# Reading a minibinder interface on bacterial ribonuclease H

The binder covered a patch of bacterial ribonuclease H where aromatic side chains sat between asparagine-bearing segments and a lysine-rich loop. The structures here, and every effect on binding, came from computation rather than measurement.

Target sequence: MKQVDIFTDGSCLGNPGPGGWAAVLRYAGTQKELGGGFSGTTNNRMEILAVIEGLEALQEPCTVNLYTDSQYVRNAVEKKWLDSWQRNGWKTAARKPVKNKDLWLRLLPLLARHTVKFHWVRGHSGHPENELCDTIARGHASRGGLPPDTQAAG

Starting binder, 85 residues: QKMDKKKFDELYKFFSESSFDSSDVTLDMLAEVLRGFSEEKREEIYKEFEKRLKEAKKKAKNKKEQREAQEEIMKDLKKLIKKLQ

Backbone model:
């Protein structure tokens, strides 16, 4: 299987508010940059979406090193929250609906298709690829004419 | 009863490093911290958390201010929990 590095970031200029996502894919010395934005969304939605879009850009099953500064995304996967939510009908322990179920449902098949290892990085720690993702995401969040995120509940 | 101190420290770290819109997971972790508390006391703590979070969402302008507000929320929440023990 090909080994791909994917760097992700999400940004939101309010919460809720205009937001952007970015994914940078690196393979065999080449780099691909992805990004987009929404007029009404949240930071966590942009963080999840960056991971989804990065993995969706892969044309075949890969071994992926995925870099995120989102503890929300990392813990949902690595601490088995997604497994628990699937078994309990997508409810928290406080019996409230889990947020962002629509995006989690998009992510699950991608995590099954690829072998993904998450790497947690601290924001603003000087990693060039994460700083590039931050720049791309903020650039999209600041654009005019952004589409709405119709599933954001806020 | 006393809060689960180890689980509170885990919650504190998680929330302080997360965005404001992680409140559903934060409430889940908080429910584990408060396992031995009465339902009435748990609801009072949840309401205070949600109130403070809503206020912070309106005022924080950037990620730095967000993290500062989140840490303040956790410190004040710890004080409330100890008061209600």
């Amino acid at each position: 299987m090909k080994q791909v590095d994917i760097f992700t970031d999400g940004s939101c200029l309010g919460n809720p508010g205009p937001g952007g996502w970015a994914a940078v894919l690196r393979y065999a010395g080449t780099q691909k940059e992805l990004g987009g934005g929404f007029s009404g969304t949240t930071n966590n939605r942009m963080e999840i979406l960056a991971v989804i879009e990065g993995l969706e850009a892969l044309q075949e099953p890969c071994t992926v090193n995925l870099y995120t500064d989102s503890q929300y995304v990392r813990n949902a996967v690595e601490k088995k929250w997604l497994d628990s939510w699937q078994r309990n009908g997508w409810k928290t322990a406080a019996r409230k609906p889990v947020k962002n179920k629509d995006l989690w449902l998009r992510l699950l098949p991608l995590l099954a298709r690829h072998t993904v290892k998450f790497h947690w990085v601290r924001g603003h720690s000087g990693h060039p690829e994460n700083e590039l993702c931050d720049t791309i995401a903020r650039g999209h969040a600041s654009r005019g004419g952004l589409p709405p995120d119709t599933q954001a509940a806020g | 009863q006393k809060m689960d101190k180890k689980k509170f420290d885990e919650l504190y770290k998680f929330f302080s490093e997360s965005s404001f819109d992680s409140s559903d997971v934060t409430l889940d972790m908080l429910a584990e911290v408060l396992r031995g508390f009465s339902e009435e006391k748990r609801e009072e703590i949840y309401k205070e958390f949600e109130k403070r979070l809503k206020e912070a969402k309106k005022k924080a302008k950037n990620k730095k201010e967000q993290r500062e507000a989140q840490e303040e929320i956790m410190k004040d929440l710890k004080k409330l929990i100890k008061k209600l023990q």

Each round mutated the baseline, meaning the best design so far, and was compared with it.

## The aromatic patch and its polar edge

Round 1 tried V25I + Q70R. Binder Val25, in helix 2, rested against target Tyr72, Trp81 and Trp85, while Gln70 in helix 4 had no lasting contact. The predicted effect on binding was strongly favorable, and the pair became the baseline. Ile25 kept those aromatic partners and reached Asn75 and Ala76, and binder Phe14 and Asp24 settled against Tyr72. Isoleucine's extra carbon probably filled the patch better. Arg70 stayed off the interface, although neither mutation was tested alone.

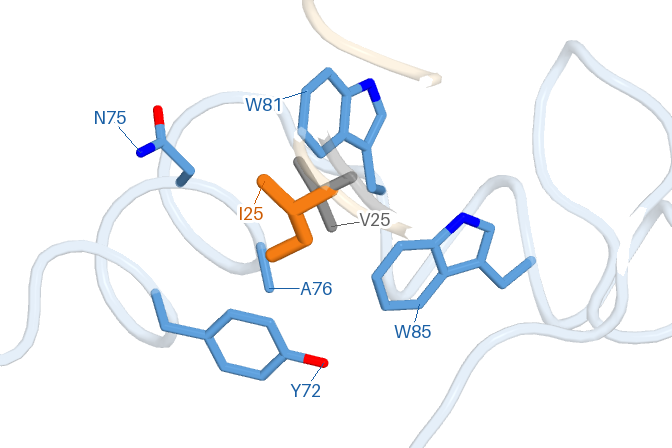
V25I with target Tyr72, Asn75, Ala76, Trp81 and Trp85; the old side chain is gray, the new one orange and the target's residues blue. Only one of the repeated predictions is pictured each time, with dashes for its possible hydrogen bonds; the discussion ignores those that don't recur across predictions.

Round 2 was D21T + S23D. Binder Asp21, in the loop before helix 2, lay against target Thr42 and hydrogen-bonded to it; Ser23 grazed target Lys99. With these mutations, the binder likely ranked far below the baseline. No reliable bound structure emerged. Losing the carboxylate at 21 may have undone a polar anchor, but Asp23 could also have been responsible.

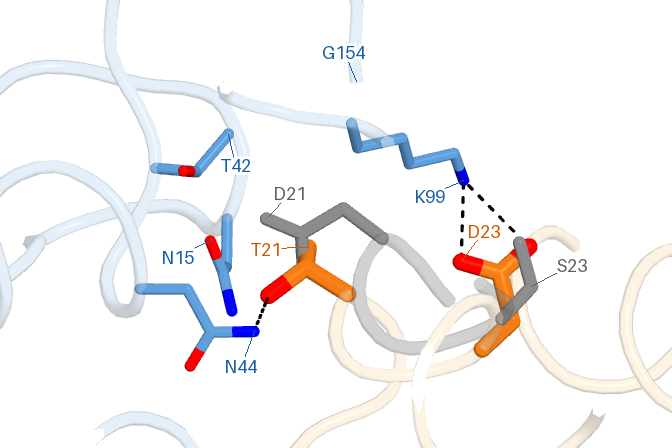
D21T + S23D with target Asn15, Thr42, Asn44 and Lys99.

Round 3 combined S19L + D24V + E43D. Binder loop residue Ser19 hydrogen-bonded to target Asn15, Asp24 to Tyr72 and the Lys99 backbone, and Glu43 in helix 3 formed a salt bridge with Arg95. Predicted affinity fell far below the baseline's, and the binder could not be placed with confidence. Leucine and valine side chains cannot hydrogen-bond, which plausibly mattered at 19 and 24.

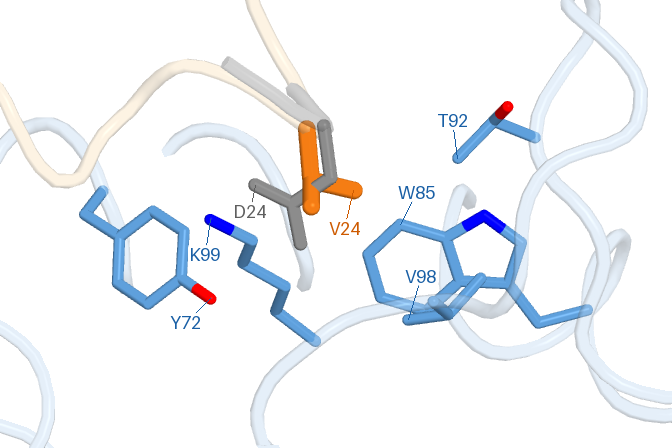
D24V with target Tyr72, Trp85, Thr92, Val98 and Lys99.

## Helix 2 and its neighbors

Round 4 made D28E alone. Binder Asp28 contacted target Trp81 and Thr92, with hydrogen bonds to Trp85 and the Ala93 backbone. Provided glutamate was present, the binder's hold was expected to tighten greatly, so D28E joined the baseline. Glu28 kept the Ala93 bond and the Trp81 and Thr92 contacts, but now lay against Trp85 instead of hydrogen-bonding to it. The added methylene apparently let it cover the tryptophans while its tip still reached the backbone. Binder Met29 lost its packing on Asn75, and Glu32 its packing on Lys79.

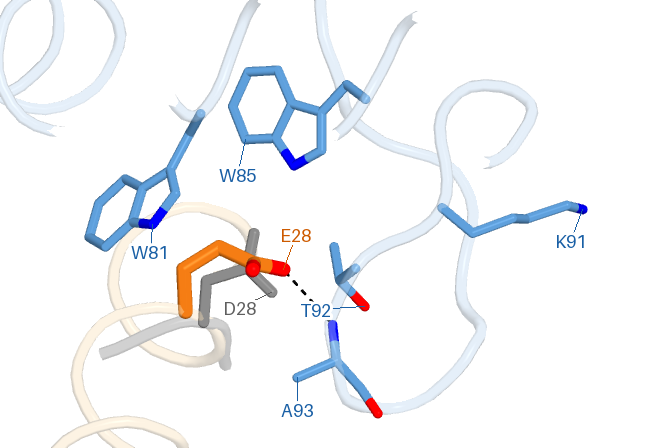
D28E with target Trp81, Trp85, Lys91, Thr92 and Ala93.

Round 5 tested E32Q. Binder Glu32, further along helix 2, formed a salt bridge with target Lys79 and leaned on Trp81. According to the model, the mutation left binding essentially unaffected, and the baseline stood. Gln32 kept the Trp81 contact without the salt bridge, while binder Lys7 no longer sat near Lys79. Either the ion pair was worth little, as is common at exposed sites, or relief of that repulsion offset its loss.

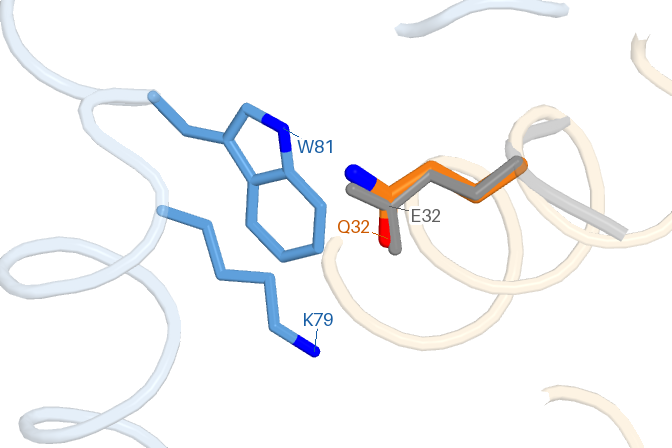
E32Q with target Lys79 and Trp81.

Round 6 tried S22L + E28D + E50L. Binder loop residue Ser22 hydrogen-bonded to target Asn44 and touched Tyr72, Glu28 spanned the tryptophans and Ala93, and Glu50 in helix 3 brushed Ala94 and Lys96. The computed effect on binding was severely detrimental, with no dependable complex. Reversing round 4 presumably hurt, and replacing the hydroxyl at 22 may have added to the damage.

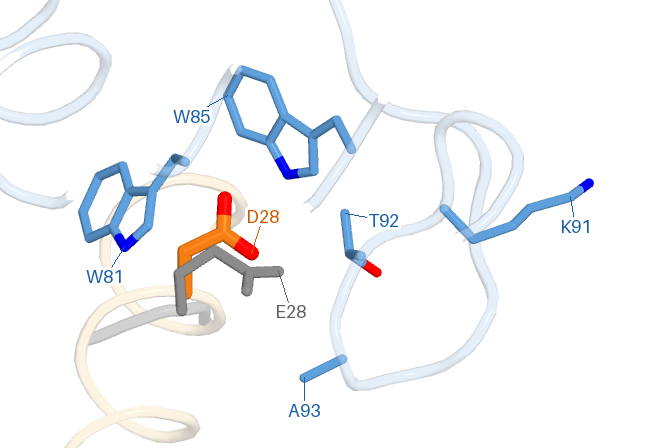
E28D with target Trp81, Trp85, Lys91, Thr92 and Ala93.

Round 7 was E10M, in binder helix 1, where Glu10 only skimmed target Lys79. With methionine there, the binder likely ranked alongside the baseline, which was retained. Met10 found no consistent partner, and binder Lys7 again ceased to approach Lys79. This position seemed too peripheral to matter much.

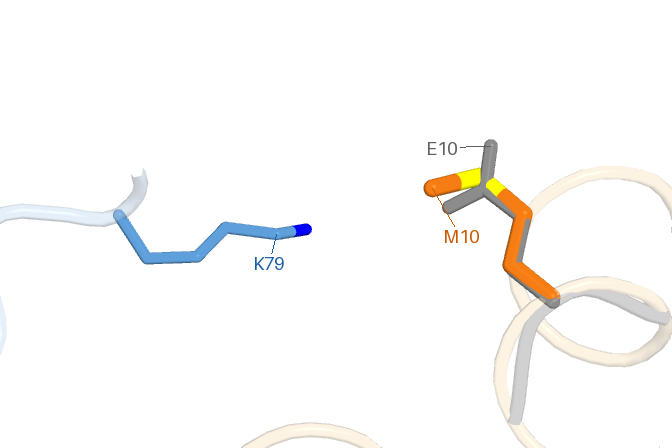
E10M with target Lys79.

Round 8 paired E28Y + A31L. Binder Glu28 lay across target Trp81, Trp85 and Thr92, and Ala31, a turn away, lightly touched Ala93. The variant's modelled affinity dropped steeply from the baseline's, and its placement was uncertain. Both side chains grew, so crowding against the target's loop was one possible cause.

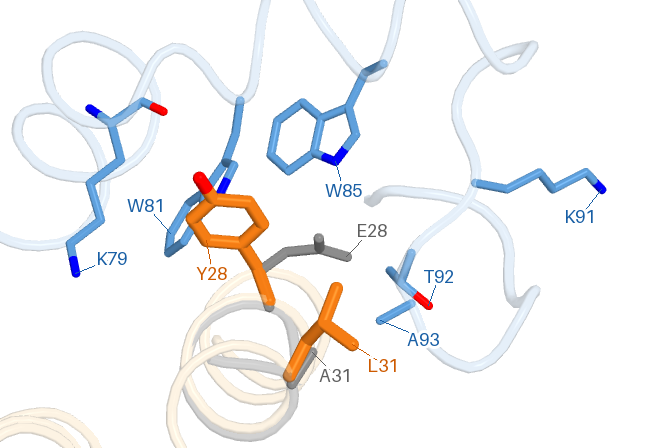
E28Y + A31L laid onto the earlier design's pose, with target Lys79, Trp81, Trp85, Lys91, Thr92 and Ala93.

Round 9 tested S22F + M29V. Binder Ser22 sat between target Asn44 and Tyr72, and Met29 rested on Trp81. With both mutations present, the hold was predicted to loosen drastically. No trustworthy binding geometry was found. As in round 6, a large hydrophobe had replaced a small hydrogen-bonding residue at 22, though the shorter, beta-branched Val29 might also have suited the helix and Trp81 poorly.

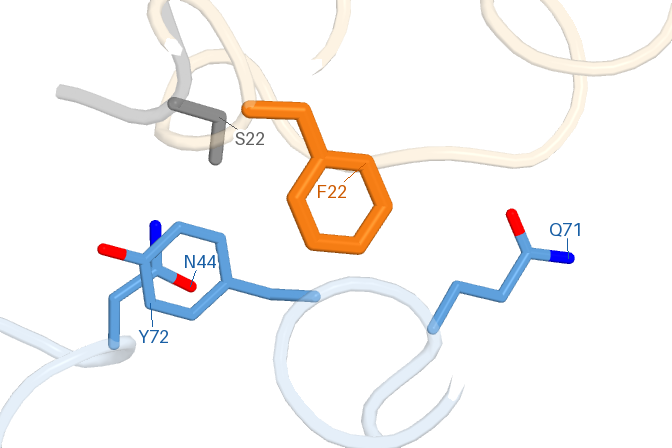
S22F with target Asn44, Gln71 and Tyr72.

Round 10 combined D24E + E28N. Binder Asp24 hydrogen-bonded to target Tyr72 and the Lys99 backbone, while Glu28 covered Trp81, Trp85 and Thr92. In the model, the pair greatly decreased binding. Glu24 kept the Tyr72 bond and reached Thr92 and Val98, but lost the backbone bond. Asn28 still held Trp81 and the Ala93 backbone, yet no longer met Trp85 or Thr92. Binder Asp21 also lost its bond to Asn15. Side-chain length seemed to matter, though the two effects could not be separated.

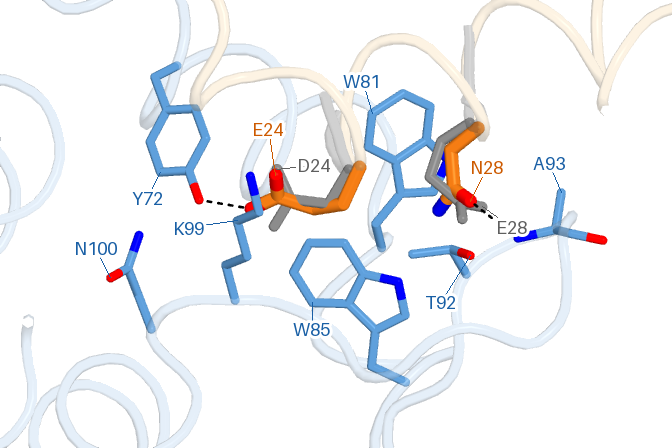
D24E + E28N with target Tyr72, Trp81, Trp85, Thr92, Ala93 and Lys99.

## The binder loop and the target's asparagines

Round 11 tried D21E + T26V + E50K. Binder Asp21 hydrogen-bonded to target Asn15, Thr42 and Asn44; Thr26 had no regular partner, and Glu50 was in marginal contact with Ala94 and Lys96. The predicted effect on binding was strongly detrimental. Glu21 still touched Thr42 but traded its hydrogen bonds for a salt bridge with Lys99, suggesting it was too long for the polar site. Val26 stayed clear of the target, and Lys50, which merely grazed Ala94, added positive charge toward a basic loop.

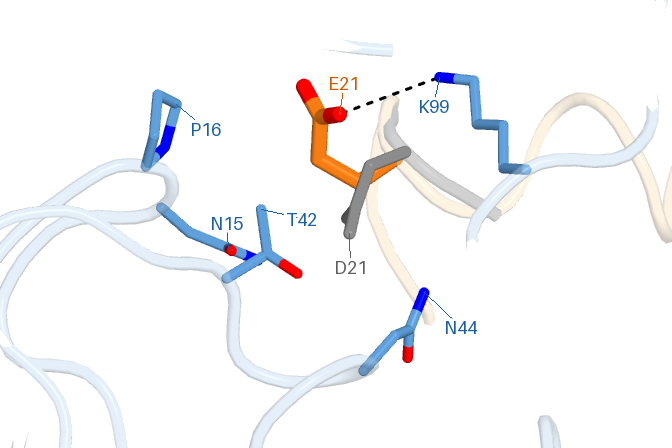
D21E with target Asn15, Pro16, Thr42, Asn44 and Lys99.

Round 12 made S19L alone. In this baseline, binder Ser19 only brushed target Asn15 and Asn44. With leucine, the binder likely ranked far below the baseline. Leu19 pressed against Asn15 and Asn43, so more contact did not mean better predicted binding. A hydrophobe may have shielded those amides from water without offering hydrogen bonds. This mutation could have accounted for much of round 3's result.

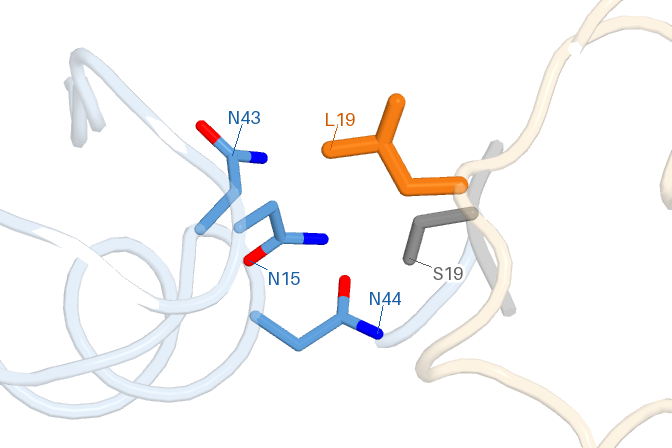
S19L with target Asn15, Asn43 and Asn44.

## The tryptophans and the loop around Ala93

Round 13 was F14Y + I25L + Y46H. Binder Phe14 lay on target Gln71 and Tyr72, Ile25 filled the aromatic patch, and Tyr46 in helix 3 covered Ala93 and Ala94. Computed affinity decreased sharply relative to the baseline, and no convincing complex formed. The substitutions looked conservative, but each altered shape or polarity at a packed position, and none could be singled out.

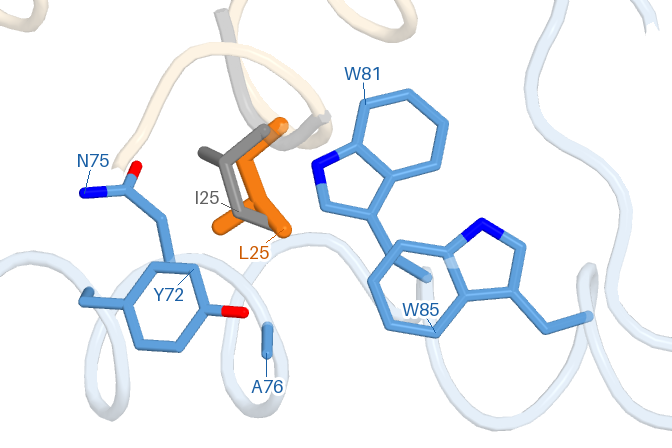
I25L with target Tyr72, Asn75, Ala76, Trp81 and Trp85.

Round 14 tested E28Y alone, replacing the binder glutamate that linked the target's tryptophans to the Ala93 backbone. With tyrosine present, the hold was expected to loosen greatly. The model could not settle on a binding arrangement, so round 8's result had not required A31L. A rigid ring probably could not reproduce glutamate's fit and backbone hydrogen bond.

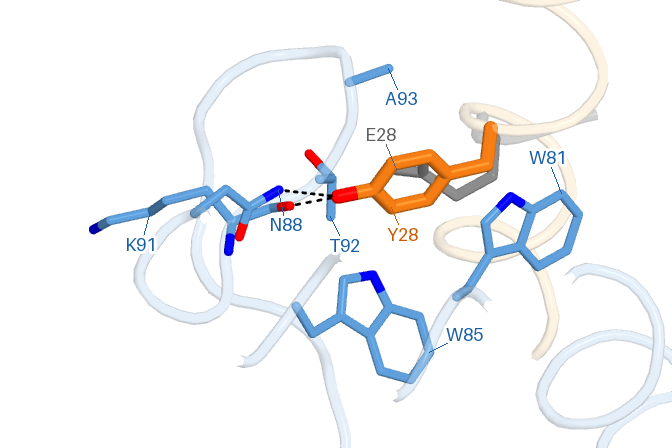
E28Y with target Trp81, Trp85, Asn88, Lys91, Thr92 and Ala93.

Round 15 paired E28S + A31I, at the same binder glutamate and the alanine that grazed target Ala93. According to the model, binding decreased by a wide margin. Ser28 touched Trp81 and hydrogen-bonded to Trp85 but lost Thr92 and the Ala93 bond. Ile31 leaned on Ala93, and binder Glu32 lost its salt bridge to Lys79. Serine was plausibly too short, though Ile31 may have contributed.

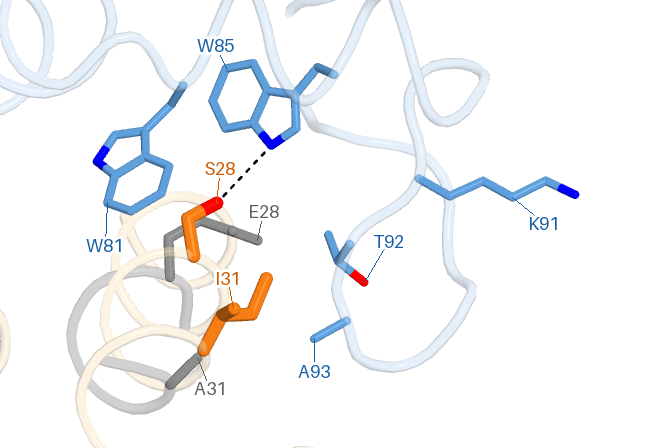
E28S + A31I with target Trp81, Trp85, Lys91, Thr92 and Ala93.

Round 16 tried E28W, again changing the binder residue that lay on target Trp81, Trp85 and Thr92 and bonded to Ala93. The predicted effect on binding was heavily detrimental. Trp28 kept that packing and added Ser84, but hydrogen-bonded to the backbone of Lys91 instead. Binder Asp21 lost Asn15 and Glu32 lost Trp81, suggesting that the bulky ring disturbed the wider fit.

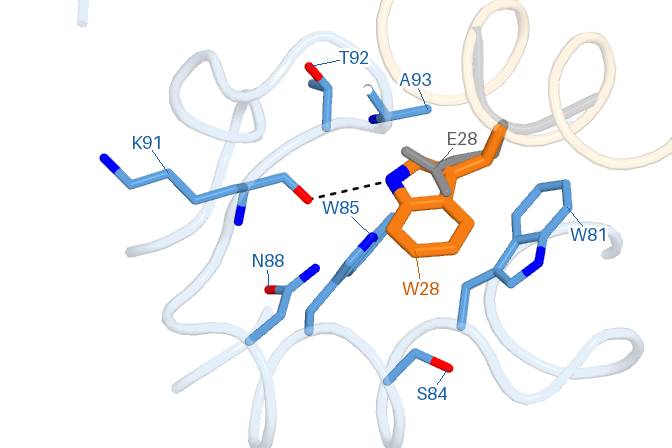
E28W with target Trp81, Ser84, Trp85, Lys91, Thr92 and Ala93.

Round 17 combined T26V + L27I + E43D. Binder Thr26 had no stable contact, Leu27 touched target Ala94, and Glu43 paired with Arg95. With these mutations, the binder likely ranked above the baseline, and all three were kept. Ile27 spread across Thr92, Ala93 and Ala94, Asp43 preserved the salt bridge, and Val26 remained off the target; Ile25 lost its contact with Ala76. Isoleucine's branching may have matched the loop better, but no variant isolated it.

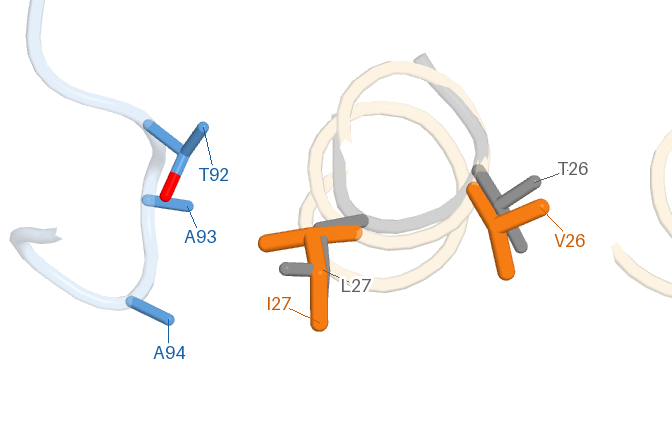
L27I and T26V with target Thr92, Ala93 and Ala94.

## What this target wants

The best design carried V25I + T26V + L27I + D28E + E43D + Q70R. It was predicted to bind far better than the start, with a confidently modelled interface.

Final binder: QKMDKKKFDELYKFFSESSFDSSDIVIEMLAEVLRGFSEEKRDEIYKEFEKRLKEAKKKAKNKKEQREAREEIMKDLKKLIKKLQ

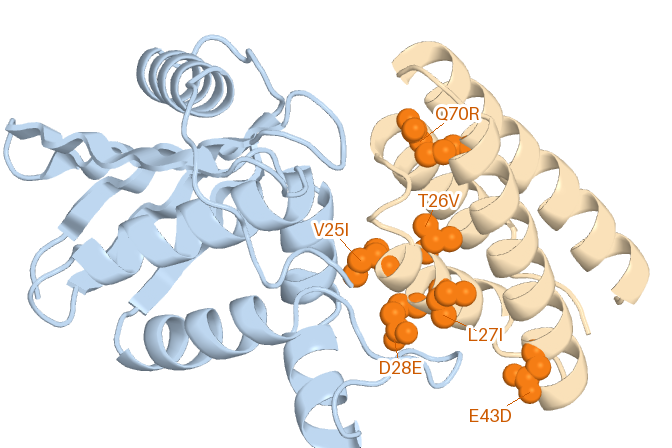
The whole final complex, with the target pale blue, the binder pale orange and side chains that differ from the start as orange spheres.

The predictions favored a closely fitted helix 2. The firmest evidence was for glutamate at binder position 28, lying on target Trp81 and Trp85 while bonding to the Ala93 backbone. Aspartate, tyrosine and tryptophan each did much worse there in direct comparisons. Isoleucine was favored at 25 for the aromatic patch and at 27 for the Thr92 to Ala94 stretch, though both arrived with other mutations. Binder Phe14, Met29 and Tyr46 supplied the surrounding packing.

At the polar edge, the predictions favored short hydrogen-bonding residues: binder Ser19, Asp21 and Ser22 facing the target's asparagines, and Asp24 joining Tyr72 to the Lys99 backbone. Only position 19 was tested alone. Acidic binder residues at 39, 43 and 50 complemented target Arg95 and Lys96, while positions 10 and 32 tolerated losing their charge.

The models argued against large hydrophobes beside the asparagines, aromatic rings at 28 and, less certainly, longer acids at 21 and 24. Extra contacts were a poor bargain when they displaced well-placed hydrogen bonds.